Q: What surface does the binder cover on this target, a DUF433 domain-containing protein from Phenylobacterium sp.?

The target sequence is: MPHDRIDINPRVMAGKPVIKGTRIPVEHLVRECAHGPPEWVAEQYDGLTADDVRAALAYAADHLNANRPSHAAE

The starting minibinder, 90 residues long, is: SSLSDQIKELARALTARLRELAKTNDSEDVREAVETAEELVRELENGNDRALELMGKLIEPIFGVDDIDAETFRIAIELLMKLWERKARQ

Computed backbone of the complex, before any changes:
Amino acid sequence: MPHDRIDINPRVMAGKPVIKGTRIPVEHLVRECAHGPPEWVAEQYDGLTADDVRAALAYAADHLNANRPSHAAE
Amino acid sequence: SSLSDQIKELARALTARLRELAKTNDSEDVREAVETAEELVRELENGNDRALELMGKLIEPIFGVDDIDAETFRIAIELLMKLWERKARQ
């Protein structure tokens, strides 16, 4: 399951989803993908694979707002 | 529909949603996002190879805007994914 690569800890990183086994936020990887392909992004981090980056993108597309800190009419 | 058609549809949808947000959010980030999304649609329609460059300029303002709704954000991420997918197929 693609989301098996993602970990959510509400007490860490303000509940932002991260790549499992790391503290690398999903949204950071999405921003990095604005500048290069998943392979290039993965090379910036020890132990991160292009598939981890693709999983971050897929997760963000499906779940990101549900895991963002709320700012208003919550 | 082809990947290129899906990309154009997502870009048009994103632009429409950003324009709607701009009616109530006067920040520079939203204004920049609208302008960039409009250029992205034009470049895609003209077949010019600038989509990833423009998407890169678009993502940063989108992440800076607090009141972007979930669907708008989802569309932006799907568009980025599909642009890299298209690039990888080349």

A: It covers two helical stretches of the target, Glu27 to His35 and Leu57 to Asp62, and the loops that follow them. The binder meets this surface mainly with its third and fourth helices. All structures here, and all verdicts on whether a replacement helps, harms or leaves binding alone, come from computation rather than measurement.

Q: With the starting design as the baseline, what does binder Ile77 to Val do?

A: It is predicted to destabilize the complex. Ile77, in helix 4, rests against the target's Leu57, Ala60 and Ala61. Valine, one carbon shorter, no longer reaches Ala60. New contacts from the binder's Val65 backbone to target Arg68, and from its Leu80 to target Ala34, apparently do not compensate.

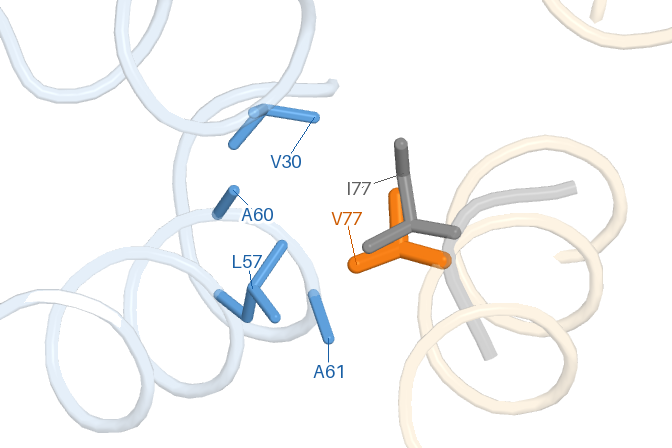
Ile77 to Val beside target Val30, Leu57, Ala60 and Ala61, with the old side chain gray, the new one orange and target residues blue. The close-ups each come from a single predicted structure, whose polar contacts are dashed; the text follows the consensus of the predictions, so the two can differ.

Q: What about Phe63 to Asp together with Phe73 to Met?

A: This design comes out far behind in the prediction, with no reliable placement on the target. In the baseline, Phe63 in helix 3 lies across the target's Glu27, Val30 and Arg31, while Phe73 in helix 4 meets its Leu64. Losing both rings and bringing a negative charge near Glu27 could be costly, but the two effects cannot be separated.

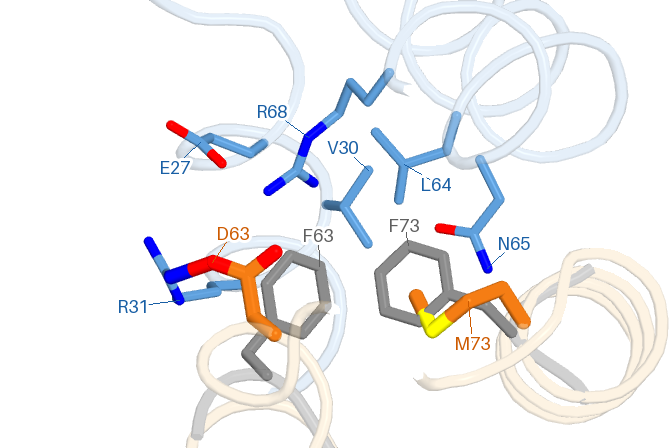
Phe63 to Asp and Phe73 to Met, with target Glu27, Val30, Arg31, Leu64, Asn65 and Arg68.

Q: How does Ile77 to Leu fare?

A: The predicted effect is negative. Leucine keeps the target's Ala60 and Ala61 but trades Leu57 for Val30. It is isoleucine's size with a different branch point, so shape seems to matter here.

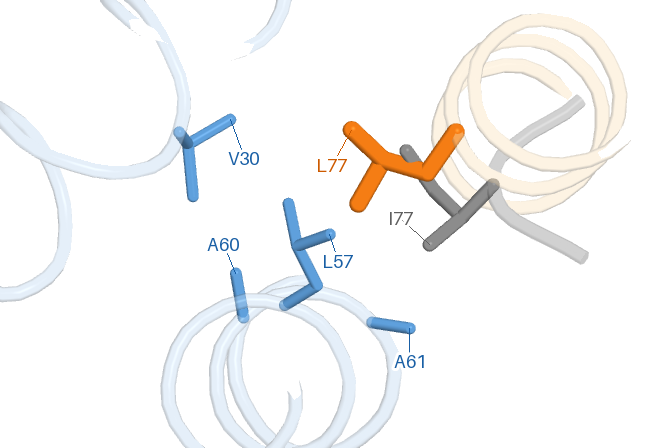
Ile77 to Leu, with target Val30, Leu57, Ala60 and Ala61.

Q: And Met81 to His?

A: The design is much less likely to bind, by the model. Met81, in helix 4, lies against the target's Leu57 and Ala58, whereas with histidine no dependable arrangement emerges. A rigid, polar ring probably suits that nonpolar patch poorly.

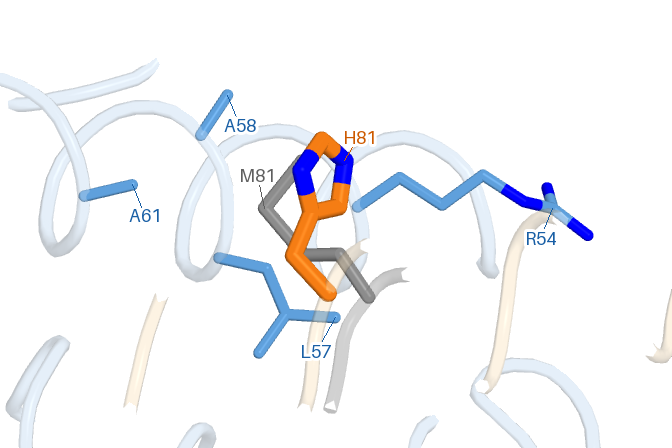
Met81 to His, with target Arg54, Leu57, Ala58 and Ala61.

Q: What happens with Met81 to Leu?

A: It comes out behind in the prediction. Leucine holds the target's Leu57 but loses Ala58, the binder shifts, and its Phe63 leaves target Glu27. Methionine's longer, unbranched chain may fit where leucine cannot.

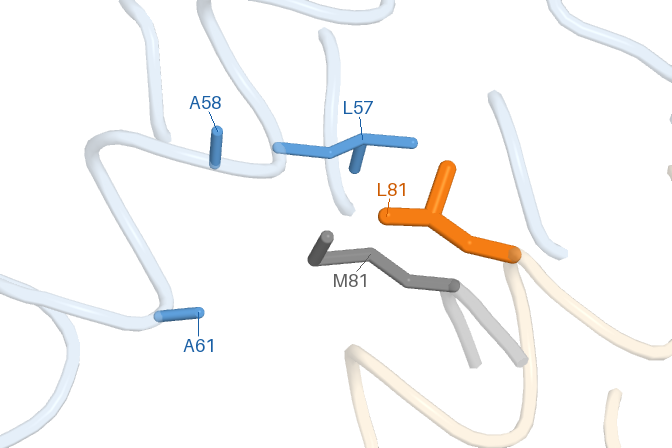
Met81 to Leu, with target Leu57, Ala58 and Ala61.

Q: What does Ile77 to His do?

A: It is predicted to destabilize the complex severely. Isoleucine's contacts with the target's Leu57, Ala60 and Ala61 give way to an uncertain placement. Those side chains offer histidine no hydrogen-bond partner, which may explain the loss.

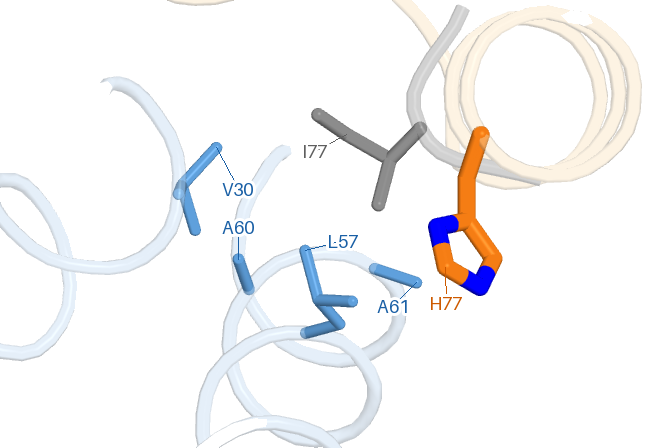
Ile77 to His, with target Val30, Leu57, Ala60 and Ala61.

Q: How about Ala70 to Asp?

A: The predicted effect is negative. Ala70, in helix 4, touches the target's Asn65, while aspartate instead forms a salt bridge with its Arg68. The binder moves and its Arg74 loses target Ala61, so the new charge pair may come at the expense of the overall fit.

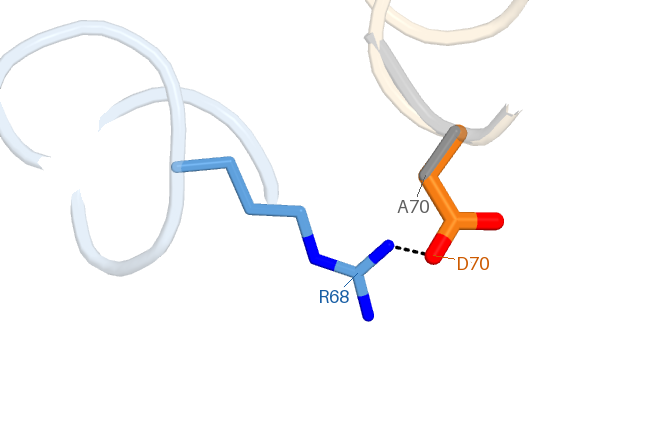
Ala70 to Asp near target Arg68, with the old binder superimposed on the new pose.

Q: And Phe63 to Trp?

A: This design is less likely to bind, by the model. Tryptophan keeps the contacts with the target's Glu27, Val30 and Arg31 and also reaches Leu64. It hydrogen-bonds to Glu27, and its backbone does so to Arg68. These gains do not explain the result, though the larger ring may be harder to accommodate.

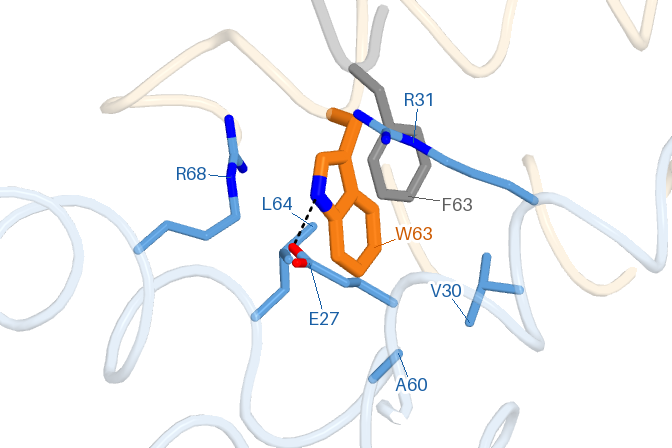
Phe63 to Trp, with target Glu27, Val30, Arg31, Ala60, Leu64 and Arg68.

Q: What comes of Glu60 to Gln with Asp66 to Glu?

A: The pair falls behind in the prediction, and its position on the target is uncertain. In the baseline, Glu60 in helix 3 forms a salt bridge with target Arg31, and Asp66, in a loop, touches target His71. Neutral glutamine cannot make that bridge, but the longer side chain at 66 could also be responsible.

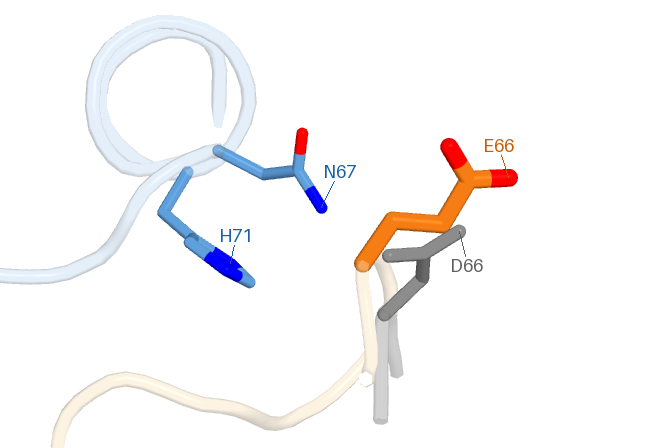
Asp66 to Glu, with target Asn67 and His71.

Q: How does Met81 to Phe turn out?

A: The predicted effect is strongly negative. No trustworthy pose replaces the one in which methionine meets the target's Leu57 and Ala58. Taken with histidine and leucine, this suggests that the site needs a slim, flexible chain and that being nonpolar is not enough.

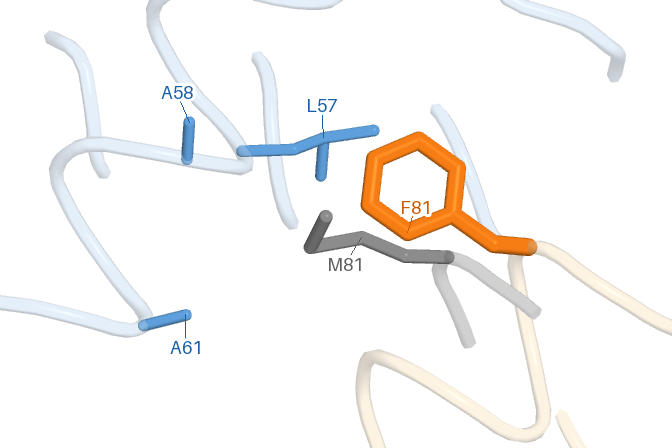
Met81 to Phe, with target Leu57, Ala58 and Ala61.

Q: What about Leu52 to Lys?

A: It is predicted to destabilize the complex. Leu52, in helix 3, has no lasting contact with the target. Lysine only grazes target Ala34, which the binder's Leu80 now also meets. The contacts leave the loss unexplained, though a charge here might disturb the binder's own packing.

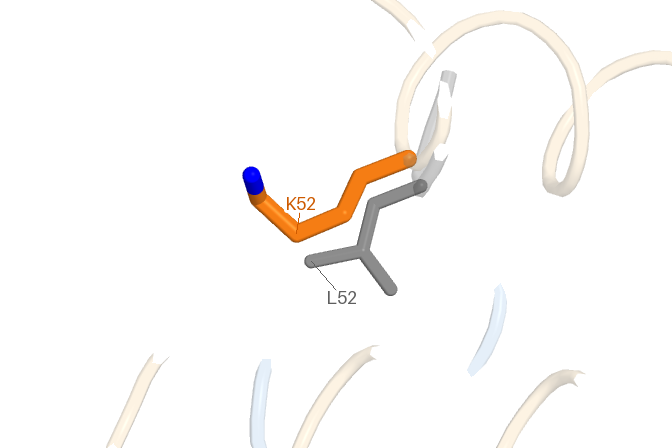
Leu52 to Lys, with no target residue near enough to show.

Q: And Gly56 to Leu?

A: The model makes this design far less likely to bind. Gly56, in helix 3, just brushes the target's Ala34, and with leucine the binder finds no convincing placement. Having no side chain, glycine probably allows a close approach that leucine blocks.

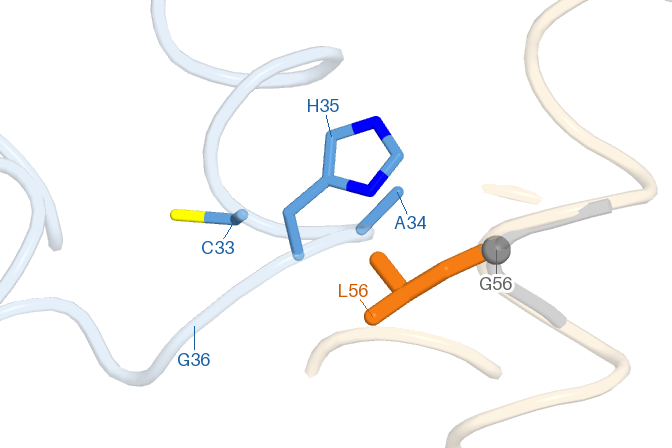
Gly56 to Leu, with the variant overlaid on the earlier design's pose beside target Cys33, Ala34, His35 and Gly36.

Q: What does Gly64 to Lys do?

A: It comes out ahead in the prediction and becomes the baseline. Neither residue at this helix 3 position touches the target consistently, so contacts do not account for the gain. Lysine favors a helix more than glycine does and may steady the segment carrying the binder's Phe63.

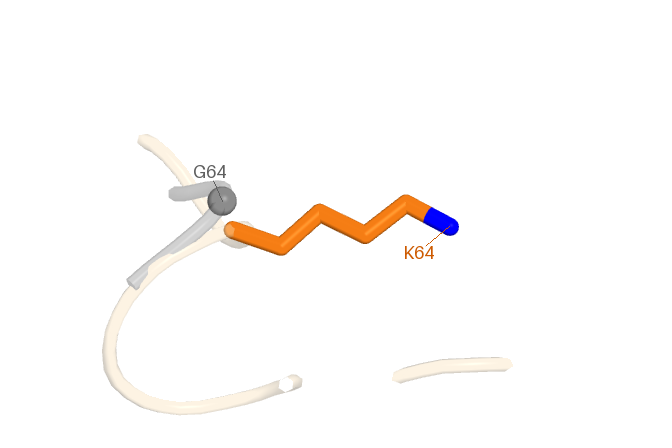
Gly64 to Lys, with no target residue in drawing range.

Q: How does Ile77 to Val fare on this baseline?

A: It falls far behind in the prediction. Here isoleucine and valine both touch the target's Leu57 and Ala61. With valine, the binder's Leu80 gains target Ala34, but its Met81 loses target Ala58. The smaller side chain may alter how helix 4 sits.

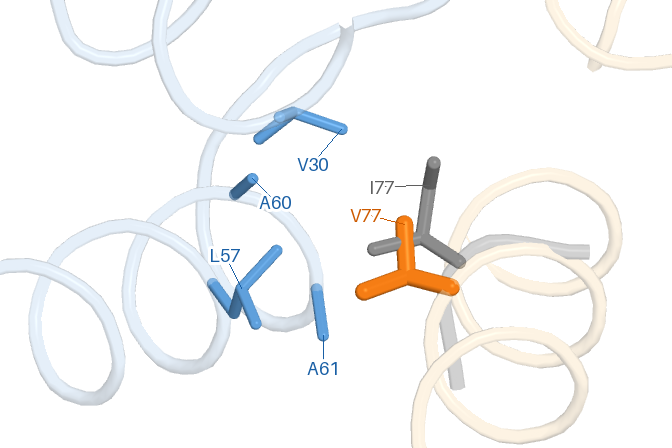
Ile77 to Val, with target Val30, Leu57, Ala60 and Ala61.

Q: What about Pro61 to Leu?

A: Predicted binding is essentially unchanged, and the baseline keeps its proline. Neither residue at this helix 3 position makes a persistent target contact. The binder's Glu60 gains a hydrogen bond to target His35 and its Ile77 reaches target Ala60, without evident benefit.

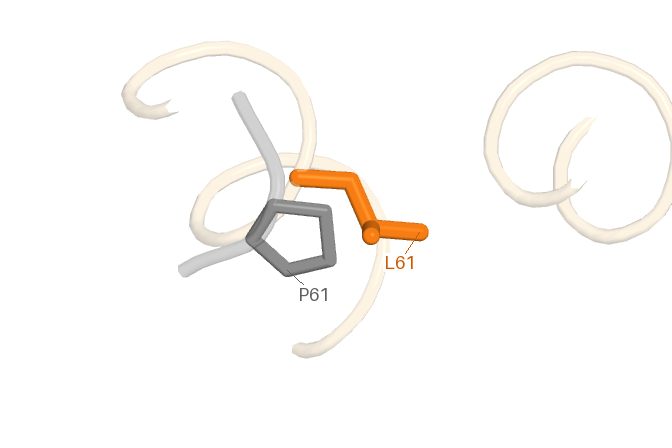
Pro61 to Leu, with no target residue close enough to appear.

Q: And Arg74 to Ser?

A: It is predicted to destabilize the complex greatly. Arg74, in helix 4, leans on the target's Ala61. Serine keeps that contact and adds a hydrogen bond to the Ala61 backbone, so the contacts alone give no explanation. Arginine's length, charge or stronger helix preference may be what is missed.

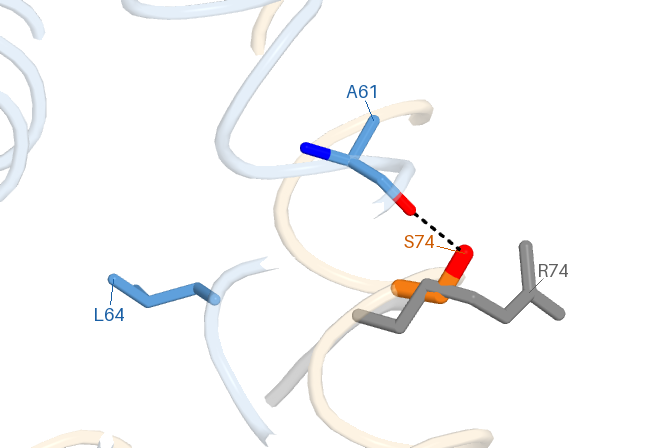
Arg74 to Ser, with target Ala61 and Leu64.

Q: What happens with Asn46 to Ala plus Leu52 to Ile?

A: The predicted effect is positive, and both replacements join Lys64 in the baseline. Position 46 in helix 2 and position 52 in helix 3 make no regular target contact before or after, but the binder's Phe63 now reaches target Leu64. A subtle change within the binder is plausible, though neither replacement can be credited alone.

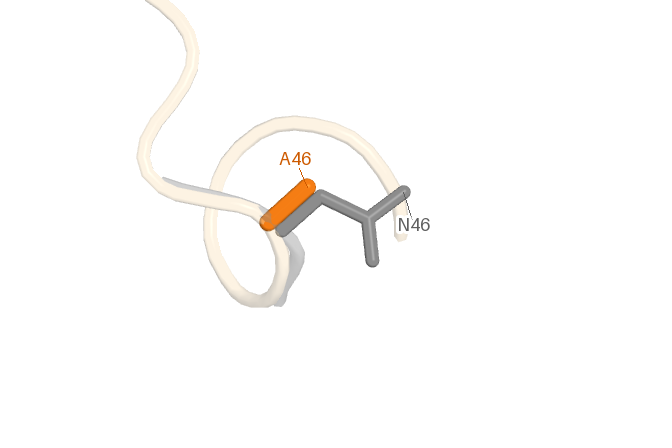
Asn46 to Ala, with no target residue nearby to draw.

Q: How about Glu78 to Ile?

A: This design is more likely to bind, by the model, and becomes the baseline. Both residues at this helix 4 position only skim the target's Ala61, so no new contact explains the gain. Removing a charge from the edge of a nonpolar patch may make that patch easier to bury.

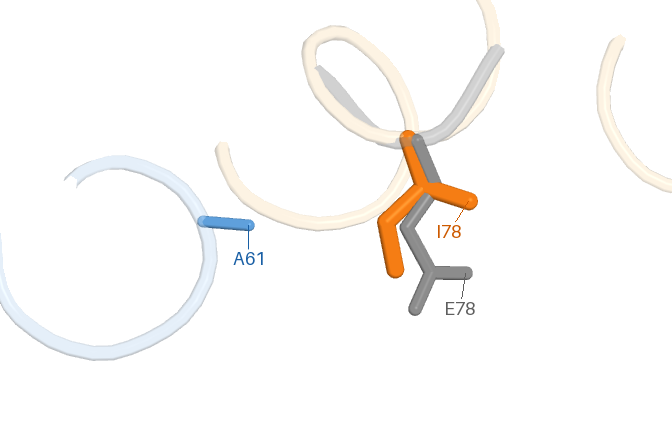
Glu78 to Ile, with target Ala61.

Q: Which design is best overall?

A: The one carrying Asn46 to Ala, Leu52 to Ile, Gly64 to Lys and Glu78 to Ile. It comes out far ahead of the start in the prediction, with a confidently modelled interface.

Its sequence is: SSLSDQIKELARALTARLRELAKTNDSEDVREAVETAEELVRELEAGNDRAIELMGKLIEPIFKVDDIDAETFRIAIILLMKLWERKARQ

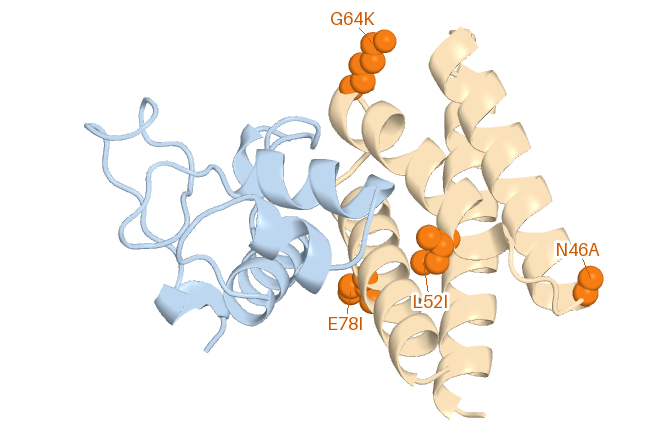
The final complex, with the target pale blue, the binder pale orange and side chains that differ from the start as orange spheres.

Q: What does this target want from a binder?

A: The predictions favor a closely fitted, mostly nonpolar face. On helix 4, that means isoleucine at 77 against the target's Leu57 and Ala61, flexible methionine at 81 against its Leu57 and Ala58, and arginine at 74 beside its Ala61. On helix 3, they favor phenylalanine at 63 over the target's Glu27, Val30, Arg31 and Leu64, with glycine at 56 leaving room. Glu60 pairs with target Arg31, though it is never replaced alone.

The rest of the modelled interface comes from binder Ile59 on target Ala34, Phe73 on Leu64 and Arg68, Leu80 on Cys33, and Trp84, which hydrogen-bonds to the Cys33 backbone and covers Gly36 to Pro38. None of these is tested individually.

The predictions argue against rings or leucine at binder position 81, valine, leucine or histidine at 77, tryptophan at 63, bulk at 56, lysine at 52, aspartate at 70 and serine at 74. An added hydrogen bond or salt bridge is no guarantee of improvement. They favor keeping the central contacts and adjusting positions at or beyond the rim, as with lysine at 64, isoleucine at 78, and alanine at 46 together with isoleucine at 52.